# Substitutions in a minibinder against a DUF192 protein

The target is a DUF192 domain-containing protein from an Alphaproteobacteria bacterium, possibly just one domain of it. Its site consists mostly of loops, with a helical stretch alongside.

Target sequence: MRIFVIVFFLFWGTAQATELTIGDKASFDVEIAKSDEELKKGLMFVKEMPEFSGMLFDFRRFEGQGVAMWMKNTYIPLDMLFLDCDMEIVSVYENAEPLSLTRIESKRDFCYVLEFNGGKARELGLSVGDKAVLRAKK

Starting minibinder, 89 residues: MSEKKKFQIALLIIIVIAFEAVFEAALEAGKSYEELKELFKGNKKIYRGVIKEAYKQGKLTEEQYKQALEVLEDLIEYLLFQYKKILSQ

Modelled complex:
Amino acid sequence: MRIFVIVFFLFWGTAQATELTIGDKASFDVEIAKSDEELKKGLMFVKEMPEFSGMLFDFRRFEGQGVAMWMKNTYIPLDMLFLDCDMEIVSVYENAEPLSLTRIESKRDFCYVLEFNGGKARELGLSVGDKAVLRAKK
Amino acid sequence: MSEKKKFQIALLIIIVIAFEAVFEAALEAGKSYEELKELFKGNKKIYRGVIKEAYKQGKLTEEQYKQALEVLEDLIEYLLFQYKKILSQ
Repeated sequence: MRIFVIVFFLFWGTAQATELTIGDKASFDVEIAKSDEELKKGLMFVKEMPEFSGMLFDFRRFEGQGVAMWMKNTYIPLDMLFLDCDMEIVSVYENAEPLSLTRIESKRDFCYVLEFNGGKARELGLSVGDKAVLRAKK
Repeated sequence: MSEKKKFQIALLIIIVIAFEAVFEAALEAGKSYEELKELFKGNKKIYRGVIKEAYKQGKLTEEQYKQALEVLEDLIEYLLFQYKKILSQ
């Protein structure tokens, strides 16, 4: 199935992408969600995403407030990395089920969540303790 | 994923494509918020029927049917909010 409208929404995302790298294991083009609206919407209604694209949720102003993730209105399976304020992976949640309303939490304190296509964390060998680095694109 | 879950997701993706096409066409044509709202009302009726027929044919569980109707409502609400936001800029 070929979809022009999906490309339209992805163009908005990729125009503001930042590079997030995890050692020599991974490089993601990420859109950063910071506002309440962006954090609430996340990747809802996204029909597909480029293989190494993702969204970095910046929850620093909510530290200590019990933020949970879910797959409400989310059509594609996602992996989720919970990152502390130093951008170190503290928890990995693999293959979150599309449309699930199950609340996904981390027992470890975190400042960010990185969401990307389901299965990539295992494929790339990402694990607790790996450290991410953000780099603004030119 | 079960076959019914794969079907449900595929159906919801088709619905997103349909509503995004109406949204884009309305924006290009300079339609008012109320005009888009009427177009979405007509399309909602159509796709509620498509979802109900899929359920009648055994392609969705009752839970998946109810969920698909809720996702359709949420999609419409989101797109109408986005359209109003664009028009206010």

The binder's first helix lies against target Lys47, Tyr75 and Glu97 to Leu99. Its third helix runs past target Leu99, Tyr75, Asn73 and Phe45 to the helical Lys41 and Glu37. Each trial makes one substitution in the parent sequence, the best design so far. All structures and binding effects here are computed, not measured.

## Trial 1: phenylalanine 81 to tyrosine

Q: What does a hydroxyl on this third-helix ring do?

A: Computed binding is about unchanged. The pose shifts, but either ring rests against target Glu37, and the hydroxyl finds no hydrogen bond to the target.

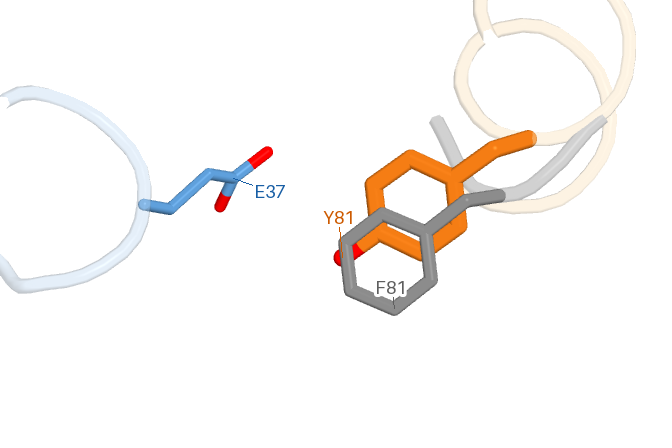
Phenylalanine 81 to tyrosine beside Glu37, with the old side chain gray, the new one orange and target residues blue. In every panel, a dashed line is a polar contact in that particular model; the discussion ignores those that don't recur across predictions.

## Trial 2: valine 71 to threonine

Q: How does a similarly sized polar residue fare in the third helix?

A: It ranks higher and enters the parent sequence. Thr71 keeps valine's packing on target Tyr75 and adds a hydrogen bond to target Asn73, the likely source of the gain. Nearby packing also rearranges, with binder Ile9 moving from target Leu99 to Pro98.

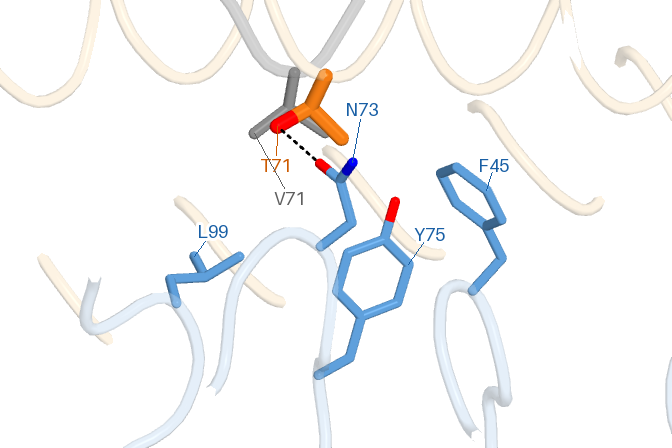
Valine 71 to threonine, with target Phe45, Asn73, Tyr75 and Leu99.

## Trial 3: threonine 71 to asparagine

Q: What happens when an amide replaces that hydroxyl?

A: Predicted affinity is much higher, and Asn71 is carried forward. It retains threonine's contacts and also hydrogen-bonds to target Tyr75. The amide, with separate donor and acceptor groups, appears able to serve both target Asn73 and Tyr75.

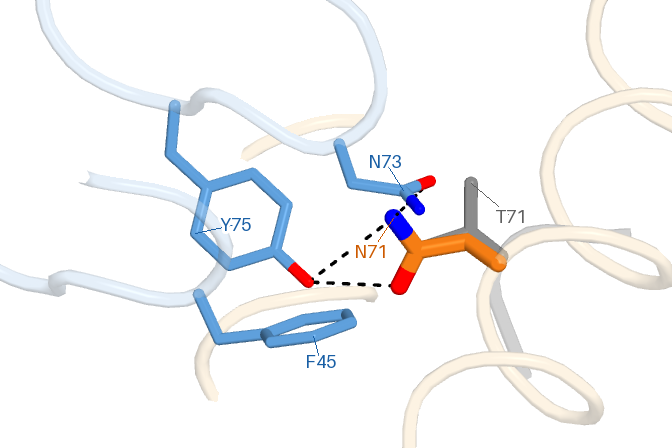
Threonine 71 to asparagine, with target Phe45, Asn73 and Tyr75.

## Trial 4: glutamine 82 to glutamate

Q: Does a negative charge late in the third helix matter?

A: The design ranks level with the parent sequence. Gln82's hydrogen bond to target Glu37 disappears, as does binder Lys85's salt bridge there, suggesting that neither contributes much.

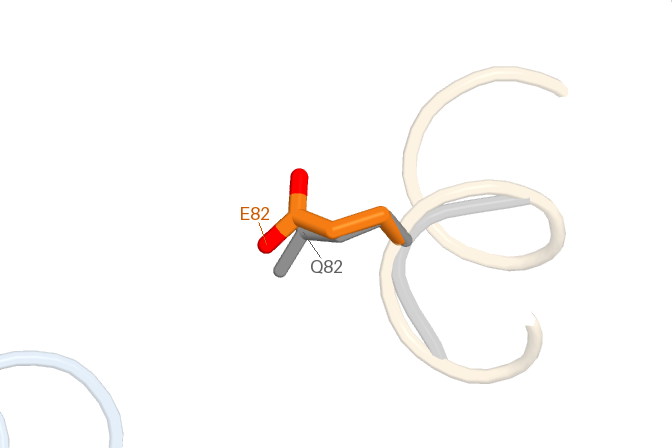
Glutamine 82 to glutamate, with the old binder overlaid on the new pose and no target residue near enough to draw.

## Trial 5: leucine 75 to isoleucine

Q: Are these isomers interchangeable in the binder's third helix?

A: Isoleucine underperforms in silico and is dropped. Both pack on target Phe45, which binder Asp74 now touches too, so the contacts do not explain the decline. Branching near the backbone may suit the helix less well.

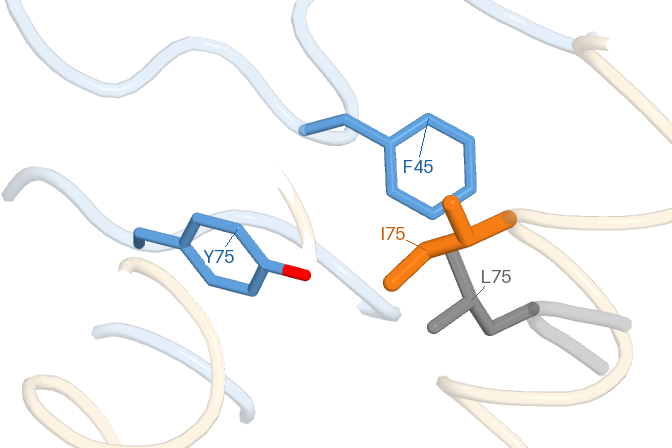
Leucine 75 to isoleucine, with target Phe45 and Tyr75.

## Trial 6: lysine 5 to glutamate

Q: What follows a charge reversal early in the first helix?

A: Computed binding goes down sharply, so Lys5 stays. Lysine forms a salt bridge with target Glu97 and a hydrogen bond to the backbone of target Pro98. Glutamate loses both and probably repels Glu97. The pose shifts, and binder Ile9 leaves Pro98.

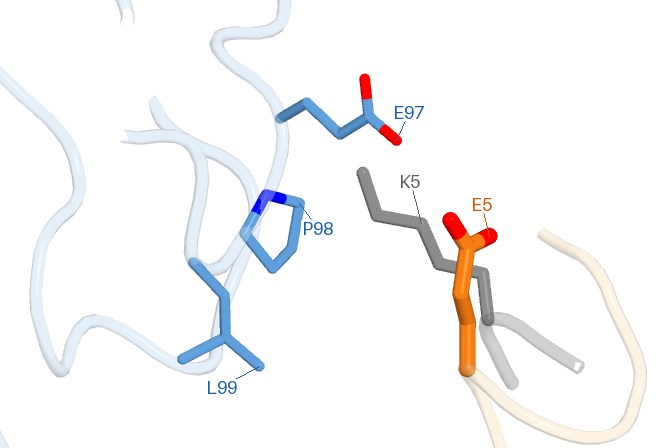
Lysine 5 to glutamate, with target Glu97, Pro98 and Leu99.

## Trial 7: lysine 85 to methionine

Q: What is the effect of removing this third-helix charge?

A: Predicted affinity holds about steady. Met85 has no lasting target contact, the pose shifts, and both Lys85 and Gln82 lose their links to target Glu37. As in trial 4, these seem dispensable.

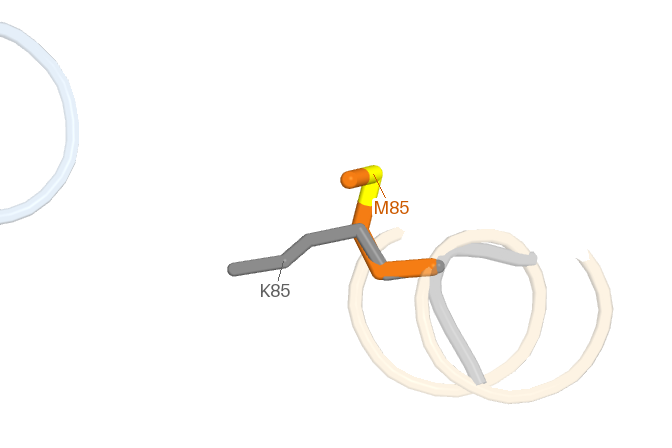
Lysine 85 to methionine, with the old binder overlaid on the new pose and no target residue within drawing range.

## Trial 8: glutamate 20 to asparagine

Q: How does a shorter, neutral residue do in the first helix?

A: It is far inferior by the score and is discarded. Glu20's salt bridge to target Lys47 gives way to packing on target Leu10, while binder Val16 moves from Lys47 to Phe45. The charge pair probably holds this stretch of helix in place.

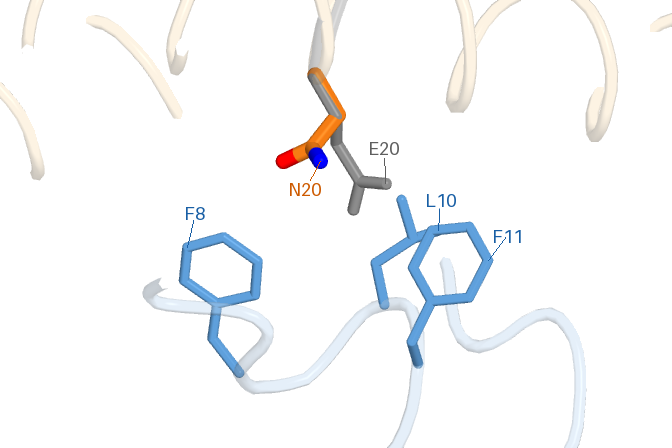
Glutamate 20 to asparagine near target Phe8, Leu10 and Phe11, with the old binder overlaid on the new pose.

## Trial 9: valine 16 to threonine

Q: What comes of exchanging a methyl for a hydroxyl in the first helix?

A: The variant outperforms in silico and becomes the parent sequence. Valine packs on target Lys47 and Tyr75, whereas threonine leaves Lys47 and both packs on and hydrogen-bonds to Tyr75. That bond plausibly outweighs the lost packing, including binder Asn71's against the same tyrosine.

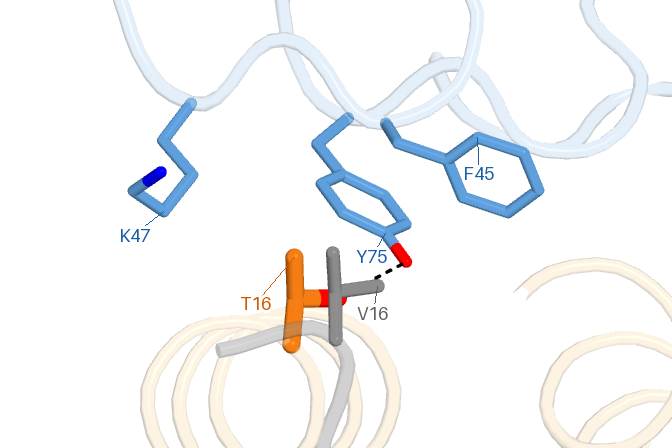
Valine 16 to threonine, with target Phe45, Lys47 and Tyr75.

## Trial 10: leucine 75 to tyrosine

Q: How does an aromatic ring compare at binder position 75?

A: Predicted affinity is lower, and leucine remains. The ring packs on target Phe45 as leucine does, so the contacts again offer no explanation. Together with trial 5, this suggests a preference for leucine's particular shape.

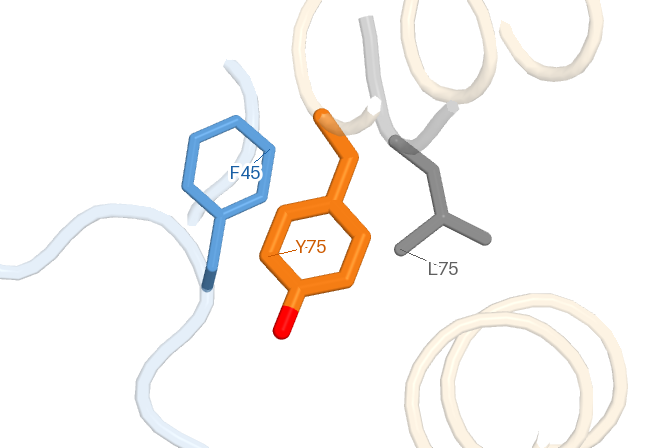
Leucine 75 to tyrosine, with target Phe45.

## Trial 11: phenylalanine 81 to alanine

Q: What if this ring is cut back to a methyl?

A: The ranking hardly moves. Ala81 loses the packing on target Glu37, implying that an aromatic ring gains little against this acidic residue.

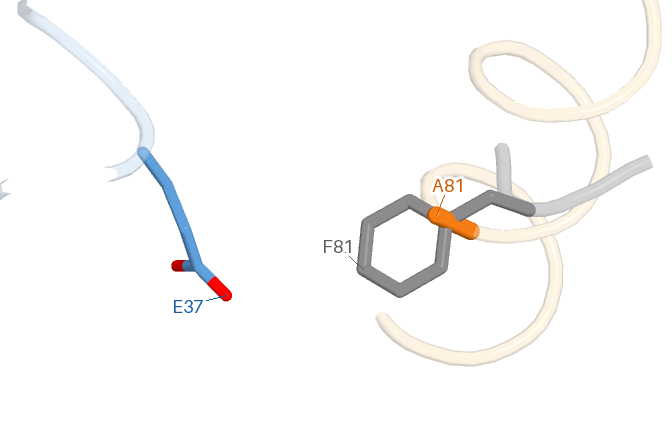
Phenylalanine 81 to alanine, with target Glu37.

## Trial 12: leucine 12 to proline

Q: How does the first helix respond to proline?

A: Computed binding goes down, and the substitution is dropped. Leucine spans target Tyr75 and Leu99, but proline reaches only Tyr75, and binder Lys5 and Ile9 lose Leu99 too. New contacts elsewhere, including a hydrogen bond from binder Tyr78 to target Lys41, do not compensate. Proline lacks a backbone NH and may also distort the helix.

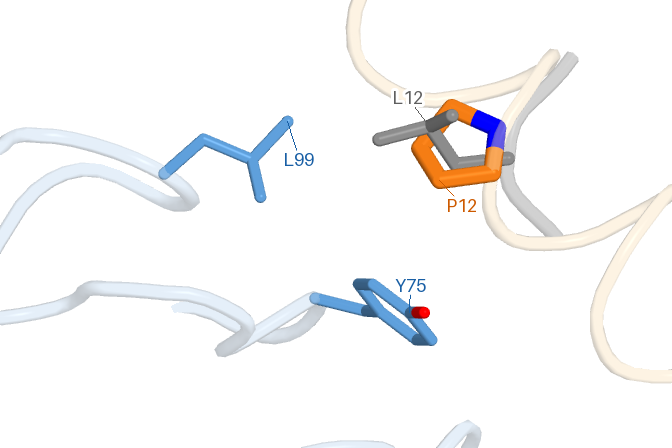
Leucine 12 to proline, with target Tyr75 and Leu99.

## Trial 13: glutamate 24 to aspartate

Q: Does the length of this first-helix acid matter?

A: The two are comparable by the score. Glu24 rests against target Arg2, while Asp24 only grazes target Ile3 and Phe4, so the arginine contact seems minor.

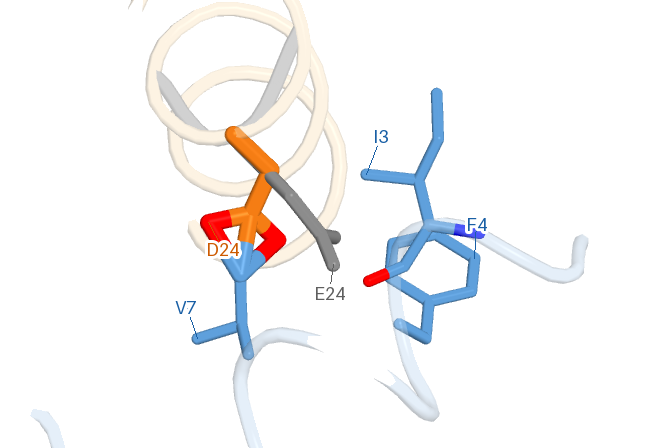
Glutamate 24 to aspartate near target Ile3, Phe4 and Val7, with the old binder overlaid on the new pose.

## Trial 14: leucine 27 to phenylalanine

Q: What does more bulk late in the first helix do?

A: Performance in silico is much the same. Although the pose shifts, neither side chain stays in contact with the target.

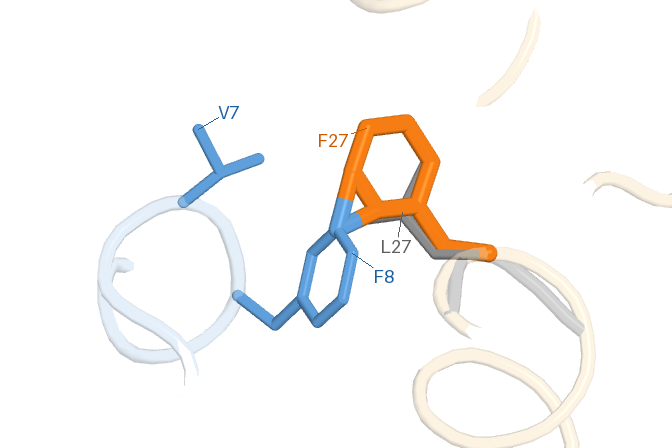
Leucine 27 to phenylalanine near target Val7 and Phe8, with the old binder overlaid on the new pose.

## Trial 15: phenylalanine 81 to asparagine

Q: How does a small amide fare in place of the ring?

A: Predicted affinity barely changes. Asn81 gives up the contact with target Glu37, while binder Lys5 adds packing on target Glu97. Position 81 appears indifferent to both size and polarity.

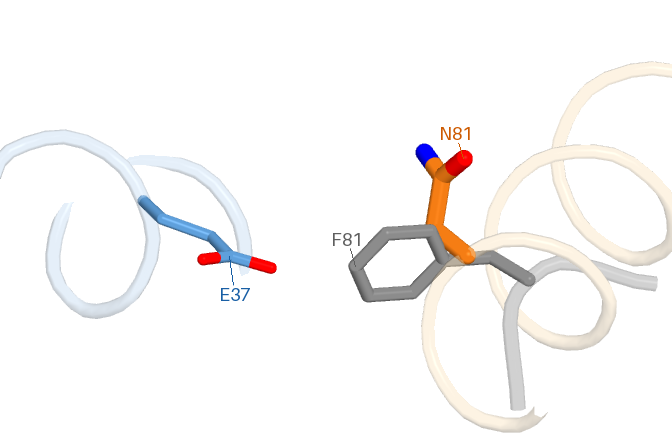
Phenylalanine 81 to asparagine, with target Glu37.

## Trial 16: phenylalanine 23 to asparagine

Q: What about the same exchange in the first helix?

A: It ranks alongside the parent sequence, probably because neither residue engages the target consistently.

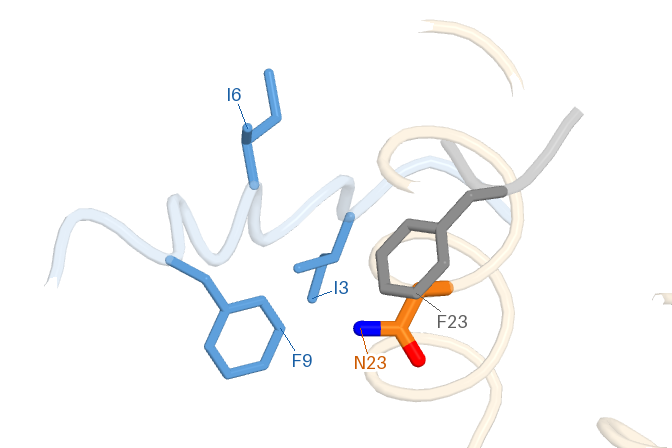
Phenylalanine 23 to asparagine, with target Ile3, Ile6 and Phe9.

## Trial 17: lysine 5 to arginine

Q: How do the two basic residues compare here?

A: Computed binding is about equal, and Lys5 stays. Arginine keeps the salt bridge to target Glu97 and the packing on Leu99, but loses the hydrogen bond to Pro98's backbone. Given trial 6, charge seems to matter more than that bond.

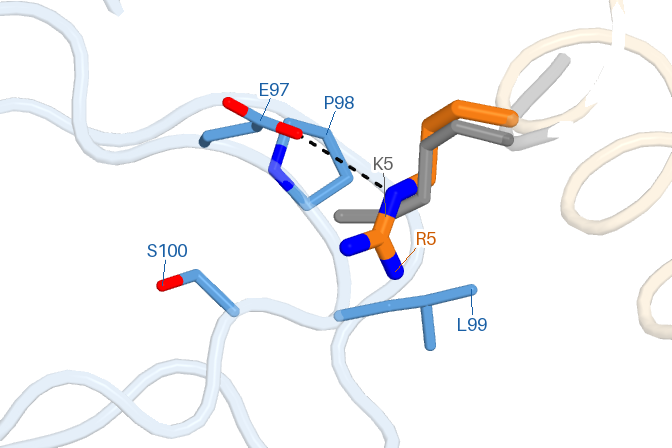
Lysine 5 to arginine, with target Glu97, Pro98, Leu99 and Ser100.

## Trial 18: asparagine 71 to lysine

Q: What does a long, charged side chain do at this position?

A: The design ranks far lower and is discarded. Asn71 hydrogen-bonds to target Asn73 and Tyr75, but with lysine the complex cannot be placed reliably, so its contacts are unknown. Lysine may be too long for this spot, or repelled by target Lys72.

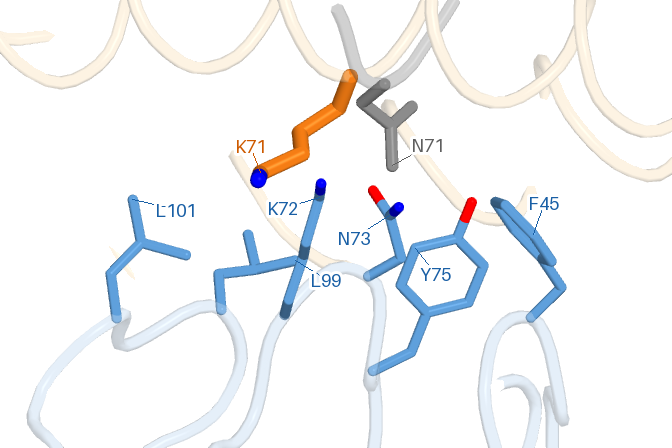
Asparagine 71 to lysine, with target Lys72, Asn73 and Tyr75 among the surrounding residues.

## The final design

The best design comes from trial 9 and carries valine 16 to threonine and valine 71 to asparagine. Its predicted affinity is far higher than the starting design's, and its interface is modelled with confidence.

Final sequence: MSEKKKFQIALLIIITIAFEAVFEAALEAGKSYEELKELFKGNKKIYRGVIKEAYKQGKLTEEQYKQALENLEDLIEYLLFQYKKILSQ

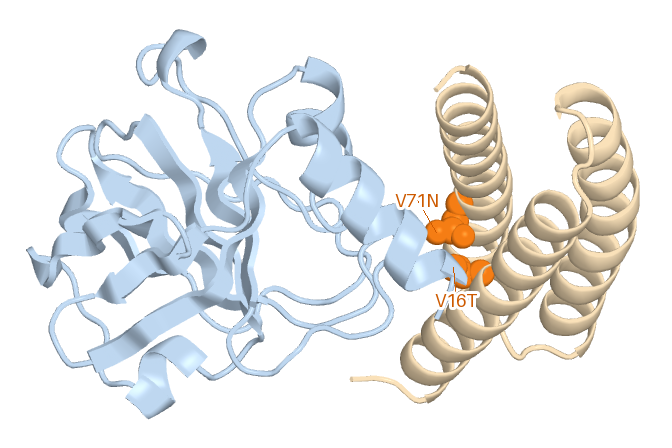
The final complex, with the target pale blue, the binder pale orange and side chains differing from the start as orange spheres.

## What this target wants

The predictions favor compact polar side chains around target Tyr75: threonine at binder position 16, and asparagine at 71, where it also bonds to target Asn73. They favor complementary charges on either side, with lysine or arginine at 5 facing target Glu97 and glutamate at 20 facing target Lys47. Leucine is preferred at 12, across target Tyr75 and Leu99, and at 75, against target Phe45.

The final model also shows nonpolar packing by binder Ile9, Ile13, Ile17 and Tyr78, and salt bridges from binder Glu70 and Asp74 to target Lys72, though no trial tests these positions. Binder positions 23, 24, 27, 81, 82 and 85 tolerate the substitutions tried, and contacts with target Glu37 seem optional.

The predictions argue against an acid at 5, proline at 12, a short neutral residue at 20, lysine at 71, and isoleucine or tyrosine at 75.